# A minibinder for a Roseovarius DUF4274 domain-containing protein

The surface that the binder initially covers on this DUF4274 domain-containing protein from Roseovarius is largely helical. A stretch near the target's C-terminus offers nonpolar side chains, and beside it lies a more polar region of glutamate, arginine and tyrosine. The binder is a 64-residue miniprotein with three helices.

Target sequence: MQSFERFNWAESSPDEQLEMLRKASPRQLRSLARRYDWKTYPETVLSWIMSQRCIDLGTAVTVFFNGEPERFNYIPKRDLPKGFHRTVRVLDNILLRMNSGYYRSQVTKPLPIDDRLDWWMDNQAQDARERRRGRWEIEKSVLVQLETQSGMVVTECERDEPEQANLHSALRRSANPVRAFKQRMNMAARAS

Starting binder: SLADLFNFGGDSDSNFEIMMDALRDMYRNGELPSAEQARAFLKVMDDMSEDQLLSVARFGERIQ

Predicted starting complex, target first:
């Protein structure tokens, strides 16, 4: 689509973006969702994109993590900087849809699972062991659904063995993550 | 100075955001913090809240 590929996203209004997006193919819309800059129009344009039926679960996971939920996962609502309330509302809505089955996994040509999902699930498990809850808990069914989709690339060793080894190594992380991180920084500070 | 390295020097909330951005950039680029950067991080962490410290530490685990 000629005008879609040449559209000036950086200089356009939300209404101009929505007008262009309503003409996009499902493939174009999924591709743009994965690349959409959360700093632009999260509550108008991105929220509209993420409500569309063509958005698959894998795309939703990637868009969720592009919103950098790690910044605010442990920050109480009253302590959020004023400029981030819109971002947090959109993250809330995407997570609700992910957890409720609104998004379906794509069965014919699945993309690789976003590697941030495994890390996030490990953090949730560690938080549960420490009786801590973050703001955004992704249901295990999201990971299971993505892993069991008919795409053969996902059900086998999609990733290199070093990435799987790094995941297993992360499961042995310290129960006190702040102390462990400070120790890593102290060691780095002494290396030179 | 350490402030010049990352533009640290504001209140703890500003320094938290700057540190999170720095850690994210290191992750995206596959970089580890230098000794100077690690010292800067330790200094600003002294003024962070417990919630802020947890956020930087959890994300910082991705920097390998």
């Amino acid at each position: 689509m000629q005008s879609f590929e040449r559209f000036n996203w950086a200089e356009s209004s939300p209404d101009e973006q929505l007008e262009m997006l309503r003409k996009a193919s499902p493939r174009q819309l999924r591709s743009l969702a994965r690349r959409y800059d959360w700093k632009t129009y999260p509550e108008t344009v991105l929220s509209w994109i993420m409500s569309q039926r063509c958005i698959d679960l894998g795309t939703a996971v990637t868009v969720f993590f592009n919103g950098e939920p790690e910044r605010f996962n442990y920050i109480p609502k009253r302590d959020l900087p004023k400029g981030f309330h819109r971002t947090v509302r959109v993250l809330d809505n995407i997570l609700l849809r992910m957890n409720s089955g609104y998004y379906r996994s794509q069965v014919t040509k699945p993309l690789p699972i976003d590697d941030r999902l495994d890390w996030w699930m490990d953090n949730q498990a560690q938080d549960a062991r420490e009786r801590r809850r973050g703001r955004w808990e992704i249901e295990k069914s999201v990971l299971v659904q993505l892993e069991t989709q008919s795409g053969m690339v996902v059900t086998e060793c999609e990733r290199d063995e070093p990435e799987q080894a790094n995941l297993h190594s992360a499961l042995r992380r310290s129960a006190n993550p702040v102390r462990a991180f400070k120790q890593r920084m102290n060691m780095a500070a002494r290396a030179s | 100075s350490l402030a010049d390295l990352f533009n640290f020097g504001g209140d703890s909330d500003s320094n938290f955001e700057i540190m999170m951005d720095a850690l994210r950039d290191m992750y995206r680029n596959g970089e580890l913090p230098s000794a100077e950067q690690a010292r800067a991080f330790l200094k600003v962490m002294d003024d962070m809240s417990e919630d802020q410290l947890l956020s930087v530490a959890r994300f910082g685990e991705r920097i390998q």

All structures and outcomes here are computed, and none has been measured. Each trial makes replacements in the incumbent, the best design so far, and is compared with it.

## Helix 1 and the face of helix 3

Trial 1 puts arginine in place of Tyr27 in helix 1, and predicted affinity falls. The tyrosine only grazes the target's Asp115, and the variant cannot be placed on the target with confidence. So faint a contact does not explain the loss.

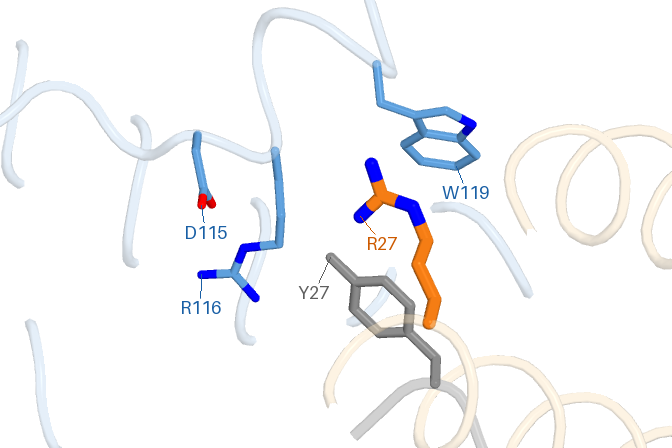
Arginine in place of Tyr27 near the target's Asp115, Arg116 and Trp119, with the old side chain gray, the new one orange and target residues blue. The close-ups each come from a single predicted structure, whose polar contacts are dashed; the text follows the consensus of the predictions, so the two can differ.

Trial 2 puts threonine in place of Ser55 and methionine in place of Phe59, both in helix 3. The pair outperforms in silico and is carried forward. The serine merely brushes the target's Glu70, Arg71, Tyr74 and Ile75, whereas threonine, with its extra methyl group, rests against Arg71. Methionine keeps the phenylalanine's packing on the target's Glu70, though the binder's Leu23 leaves the target's Phe181. A closer fit against the polar region may explain the gain, but neither replacement is tested alone.

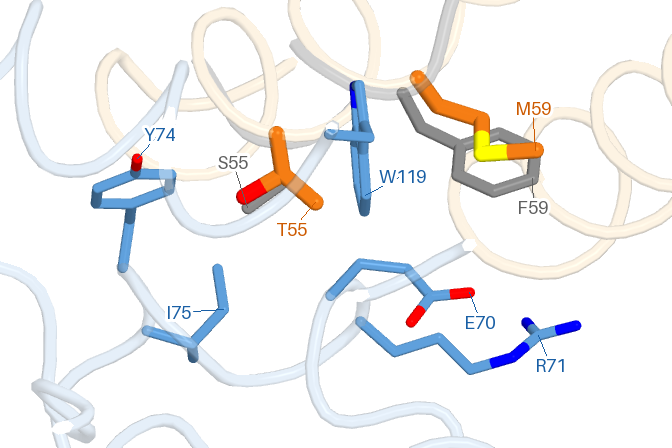
Threonine in place of Ser55 and methionine in place of Phe59, with the target's Glu70, Arg71, Tyr74, Ile75 and Trp119.

With histidine in place of Met45 in helix 2 and isoleucine in place of Thr55, the design in trial 3 is far less likely to bind, by the model. No reliable pose emerges. In the incumbent, Met45 lies against the target's Phe181 and Lys182, where a rigid, polar ring may fit less well than a flexible, nonpolar chain. Isoleucine also trades the threonine hydroxyl for more bulk beside the target's Arg71. Either could be responsible.

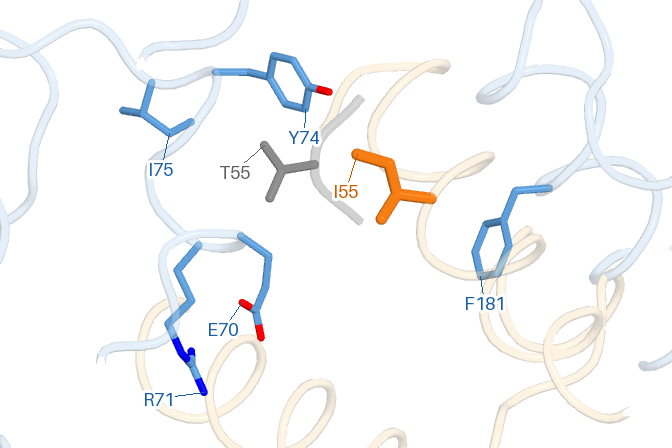
Isoleucine in place of Thr55, laid onto the earlier pose, with the target's Glu70, Arg71, Tyr74, Ile75 and Phe181.

Trial 4 has glutamate in place of Arg24, glutamine in place of Asp51 and glutamate in place of Gly60. Predicted affinity falls sharply, and the model settles on no pose. Arg24 forms a salt bridge with the target's Glu68, which a glutamate would tend to repel. Gly60 hydrogen-bonds through its backbone to the target's Arg184, a close approach that a side chain could obstruct. Asp51 sits against the target's Pro76 and near the like-charged Asp79, so its neutralization is a less obvious suspect.

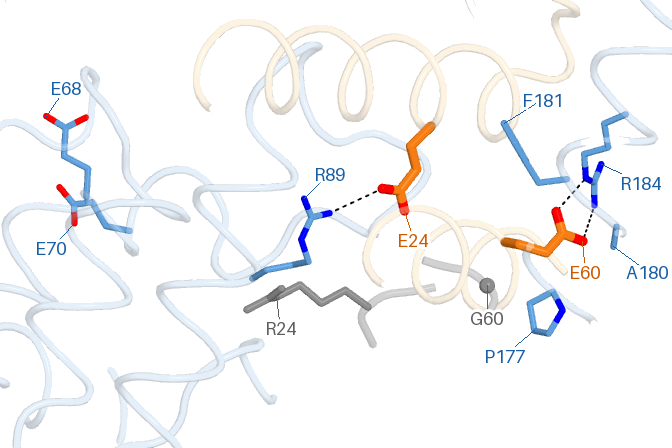
Glutamate in place of both Gly60 and Arg24, with target residues including Glu68, Glu70, Phe181 and Arg184.

Serine in place of Glu17 and phenylalanine in place of Leu53 leave the design in trial 5 far inferior by the score. Again the complex cannot be modelled with confidence. Glu17 only skims the target's Arg71 and Phe84, while Leu53 packs against its Val178. An aromatic ring may crowd that contact, although the serine could also contribute.

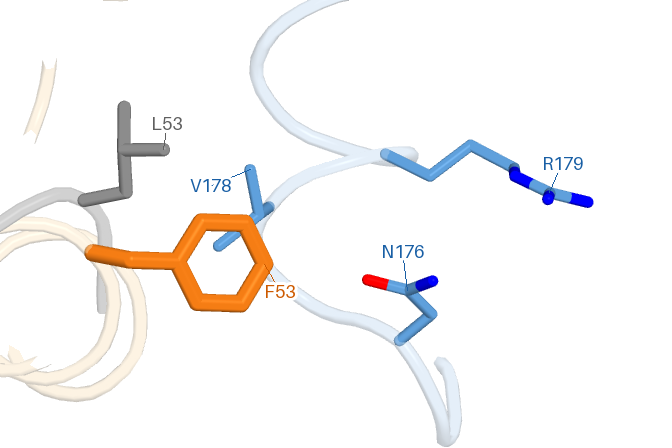
Phenylalanine in place of Leu53, laid onto the earlier pose, with the target's Asn176, Val178 and Arg179.

Trial 6 introduces leucine in place of Ala3, serine in place of Arg24 and threonine in place of Ser34. This design is predicted to bind much more tightly and becomes the incumbent. Loop positions 3 and 34 make no lasting target contact before or after. Position 24 gives up the salt bridge to the target's Glu68 for a hydrogen bond to its Asn93, and the binder shifts.

The binder's Phe16 now packs on the target's Tyr102, and its Glu17 pairs with the target's Arg97 and hydrogen-bonds to Tyr102. The binder's Met20 and Asp21 leave the target's Arg71, and its Leu54 leaves the target's Tyr74. A short side chain at 24 may let helix 1 settle differently, but the gain belongs to the whole set.

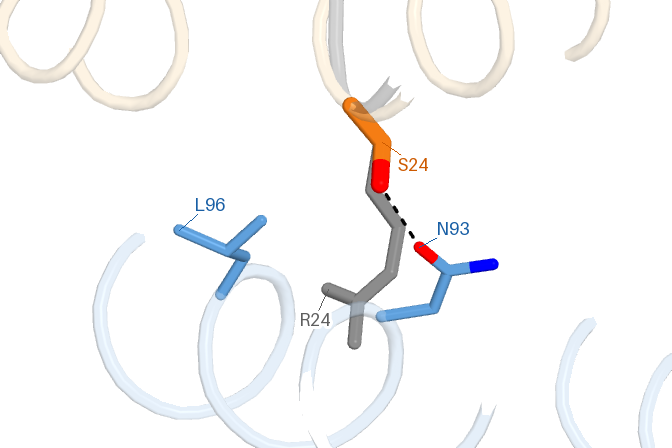
Serine in place of Arg24, with the old binder laid onto the new pose, beside the target's Asn93 and Leu96.

## Helix 2 and the edges of the interface

In trial 7, histidine in place of Ala38 and phenylalanine in place of Leu42 underperform heavily in silico. Ala38 nestles against the target's Met185, Ala188 and Ala189, and Leu42 against its Lys182, Met185 and Asn186. The variant has no dependable pose, perhaps because the two rings hold apart helices that otherwise meet closely.

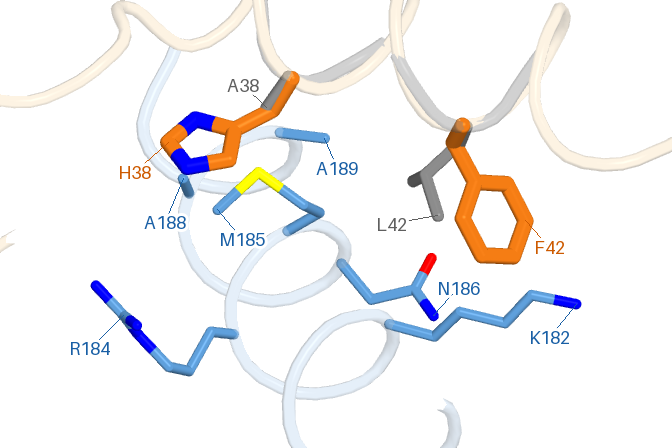
Histidine in place of Ala38 and phenylalanine in place of Leu42, laid onto the earlier pose, with target residues including Lys182, Met185, Asn186 and Ala189.

Trial 8 tests valine in place of Tyr27, and the design is predicted to bind more weakly. In the incumbent's pose the tyrosine packs on the target's Leu96, a contact the shorter valine does not keep. The binder moves: its Phe16 and Glu17 lose the target's Tyr102 and Arg97, while its Glu17, Met20 and Asp21 engage the target's Arg71. The tyrosine may help support this particular pose.

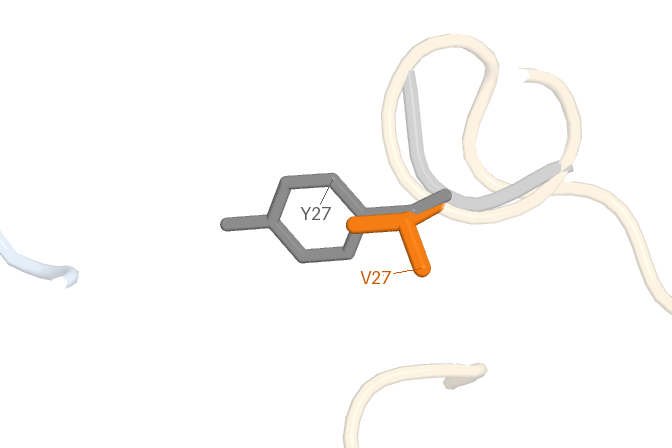
Valine in place of Tyr27, with the old binder laid onto the new pose and no target residue close enough to draw.

Predicted affinity drops steeply in trial 9, with serine in place of Asp51 in helix 3. The aspartate is only in glancing contact with the target's Arg104 and His168. Serine gains a hydrogen bond to the backbone of the target's Tyr74, but the binder's Glu17 loses its hold on the target's Arg97 and Tyr102. The local gain seems to be outweighed by losses elsewhere.

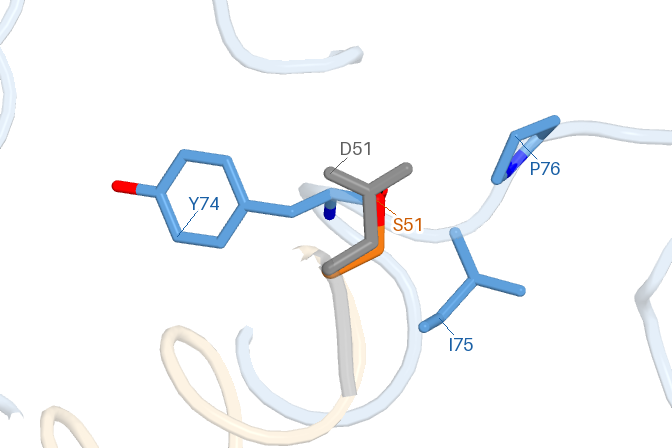
Serine in place of Asp51, with the old binder laid onto the new pose, beside the target's Tyr74, Ile75 and Pro76.

## The binder's loops and outward-facing positions

Threonine in place of Leu32, in the loop before helix 2, makes the design in trial 10 more likely to bind, by the model, and it is kept. The leucine scarcely reaches the target's Arg184, and threonine has no steady partner, so the contacts offer no explanation. A smaller, polar residue may simply suit the loop.

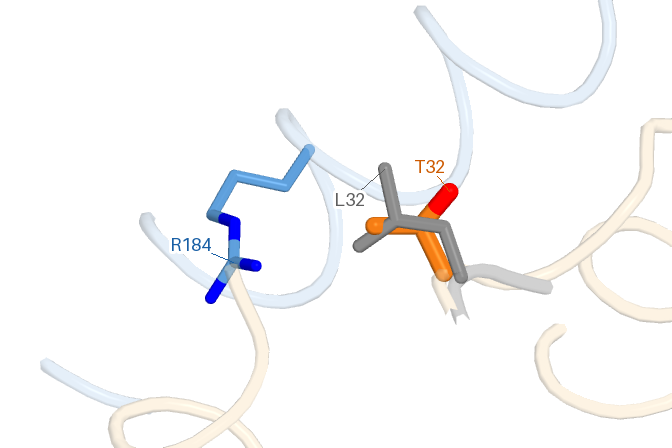
Threonine in place of Leu32, with the target's Arg184.

Trial 11 combines glutamate in place of Asp4, glutamine in place of Leu5 and threonine in place of Ile18. The result is far inferior by the score. None of these positions holds a target contact in either design, yet the binder's Met20 loses its packing on the target's Arg97. Removing two hydrophobic side chains might disturb the binder itself, but the cause is unclear.

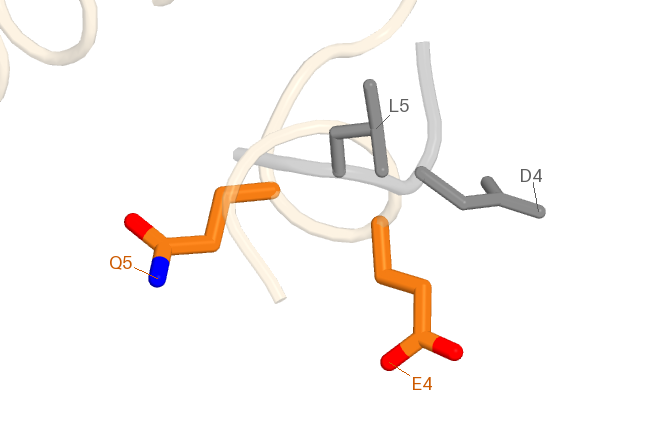
Glutamate in place of Asp4 and glutamine in place of Leu5, with no target residue close enough to draw.

With aspartate in place of both Asn7 and Asn15, the design in trial 12 is predicted to bind much more weakly. Neither the loop position nor the helix 1 position steadily touches the target, before or after. The replacements add negative charge to an already acidic segment, but the contacts do not account for the outcome.

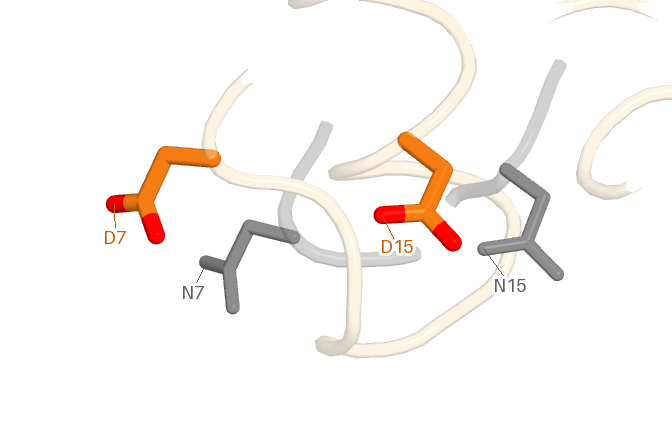
Aspartate in place of Asn7 and Asn15, with no target residue close enough to draw.

Trial 13 brings threonine in place of Ile18, arginine in place of Tyr27 and asparagine in place of Asp47. Predicted affinity rises, and all three are carried forward. None of the new side chains has a steady target partner, and the tyrosine's contact with the target's Leu96 is gone. The pose shifts, with the binder's Phe16 moving from the target's Tyr102 to its Ile75, and the binder's Met20 and Asp21 returning to the target's Arg71. Salt bridges from the binder's Asp13 and Glu17 to the target's Arg53 and Arg97, respectively, disappear.

Arg27 loses on its own in trial 1, and Thr18 is part of the losing set in trial 11. Their effects may depend on the surrounding sequence, or Asn47 may compensate for them.

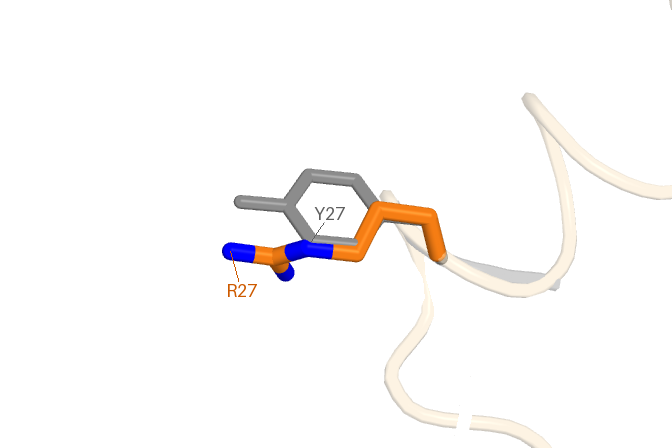
Arginine in place of Tyr27, with the old binder laid onto the new pose and no target residue close enough to draw.

## Packing along the three helices

Glutamate in place of Asp51 leaves predicted affinity essentially unchanged in trial 14, and the incumbent stays. The aspartate lightly touches the target's Tyr74, Ile75 and Pro76, while the longer glutamate packs on Tyr74 to no evident benefit. Taken with the serine result, this suggests that charge may matter more than length here, although the two trials start from different poses.

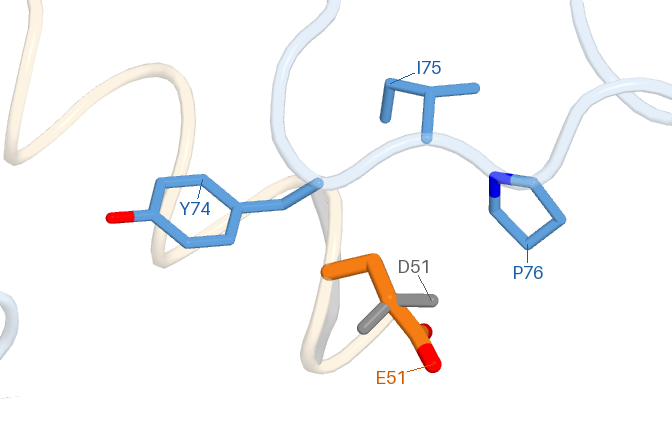
Glutamate in place of Asp51, with the target's Tyr74, Ile75 and Pro76.

Trial 15 puts phenylalanine in place of Ala38 and glutamate in place of Gln64, and the design underperforms in silico. The ring meets the same target residues as the alanine: Met185, Ala188 and Ala189. Packing around Met185 rearranges, with the binder's Phe41 and Met45 joining and its Pro33 leaving. At the binder's C-terminus, the backbone hydrogen bond to the target's Arg184 fades to a marginal contact. Either the added bulk or the lost bond could explain the decline.

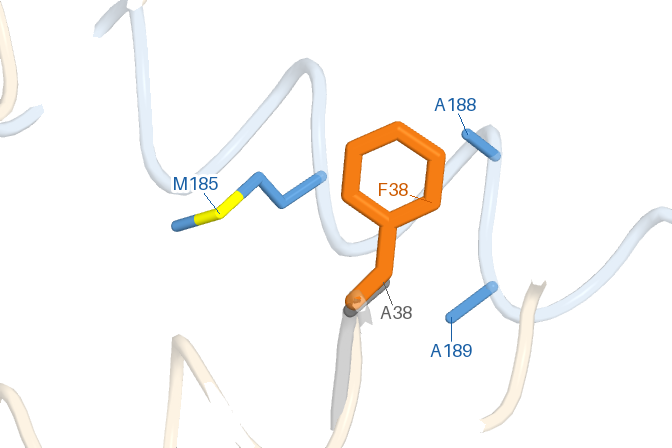
Phenylalanine in place of Ala38, with the target's Met185, Ala188 and Ala189.

Aspartate in place of Ser1, proline in place of Ala35 and aspartate in place of Thr55 make the design in trial 16 much less likely to bind, by the model. Position 1 stays clear of the target, and proline keeps the alanine's contacts with the target's Ala189 and Ser192. Asp55 loses the threonine's packing on the target's Arg71 and forms no salt bridge in return. As the pose shifts, the binder's Met20 and Asp21 also leave Arg71, and its Phe16 leaves the target's Ile75, though its Leu23 regains the target's Phe181. Position 55 is a plausible cause, but it is not isolated.

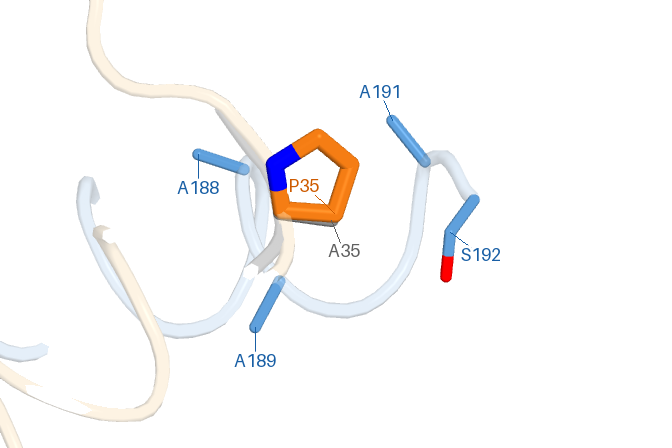
Proline in place of Ala35, with the old binder laid onto the new pose, beside the target's Ala188, Ala189, Ala191 and Ser192.

Trial 17 has tyrosine in place of Met20 and tryptophan in place of Leu53, and predicted affinity falls a long way. Tyrosine keeps the methionine's packing on the target's Arg71 and adds packing and a hydrogen bond to its Glu70. Tryptophan still meets the target's Val178. The binder's Leu23 gains the target's Phe181, and its Arg28 moves away from the like-charged Lys39 of the target. However, the binder's Leu54 and Arg58 stop packing on the target's Pro177 and Tyr74, respectively, which suggests that the larger rings unseat helix 3.

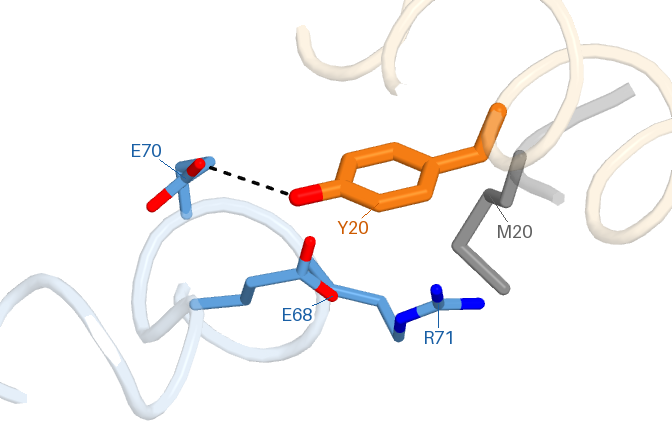
Tyrosine in place of Met20, with the target's Glu68, Glu70 and Arg71.

## The interface as a whole

The best design is the incumbent from trial 13. It has a confidently modelled interface and is predicted to bind much more tightly than the start. Its replacements are Leu3, Thr18, Ser24, Arg27, Thr32, Thr34, Asn47, Thr55 and Met59.

Final binder: SLLDLFNFGGDSDSNFETMMDALSDMRRNGETPTAEQARAFLKVMDNMSEDQLLTVARMGERIQ

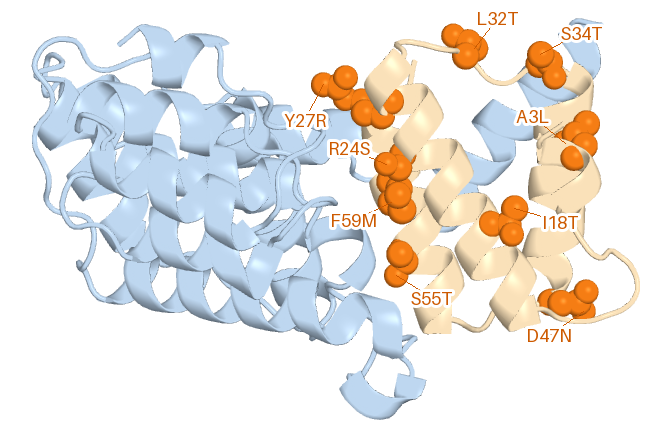
The final complex, with the target pale blue, the binder pale orange and side chains that differ from the start shown as orange spheres.

Along the target's helix from Pro177 to Ala189, the predictions favor small or flexible nonpolar side chains on the binder: alanine at 35, 38 and 57, leucine at 42 and 53, and methionine at 19 and 45. The target's Arg184 hydrogen-bonds to the backbone of the binder's Gly60, Ile63 and Gln64, which argues for leaving that end unobstructed.

In the polar region, the favored design surrounds the target's Arg71 with Met20, Thr55 and Met59, and adds a salt bridge from Asp21. The binder's Phe16 covers the target's Ile75, and its short, polar Ser24 hydrogen-bonds to the target's Glu68. The long, charged Arg58 of the binder reaches the target's Tyr74, Asn123, Gln126 and Asp127, and an acidic residue appears to suit binder position 51.

The predictions discourage rings at binder positions 38, 42, 45 and 53, isoleucine or aspartate at 55, and added acids at 7, 15, 24 and 60, although each is tested only alongside other replacements. They also warn against judging a replacement by its own new contacts, since positions away from the target can change the outcome and a local gain can come with losses elsewhere.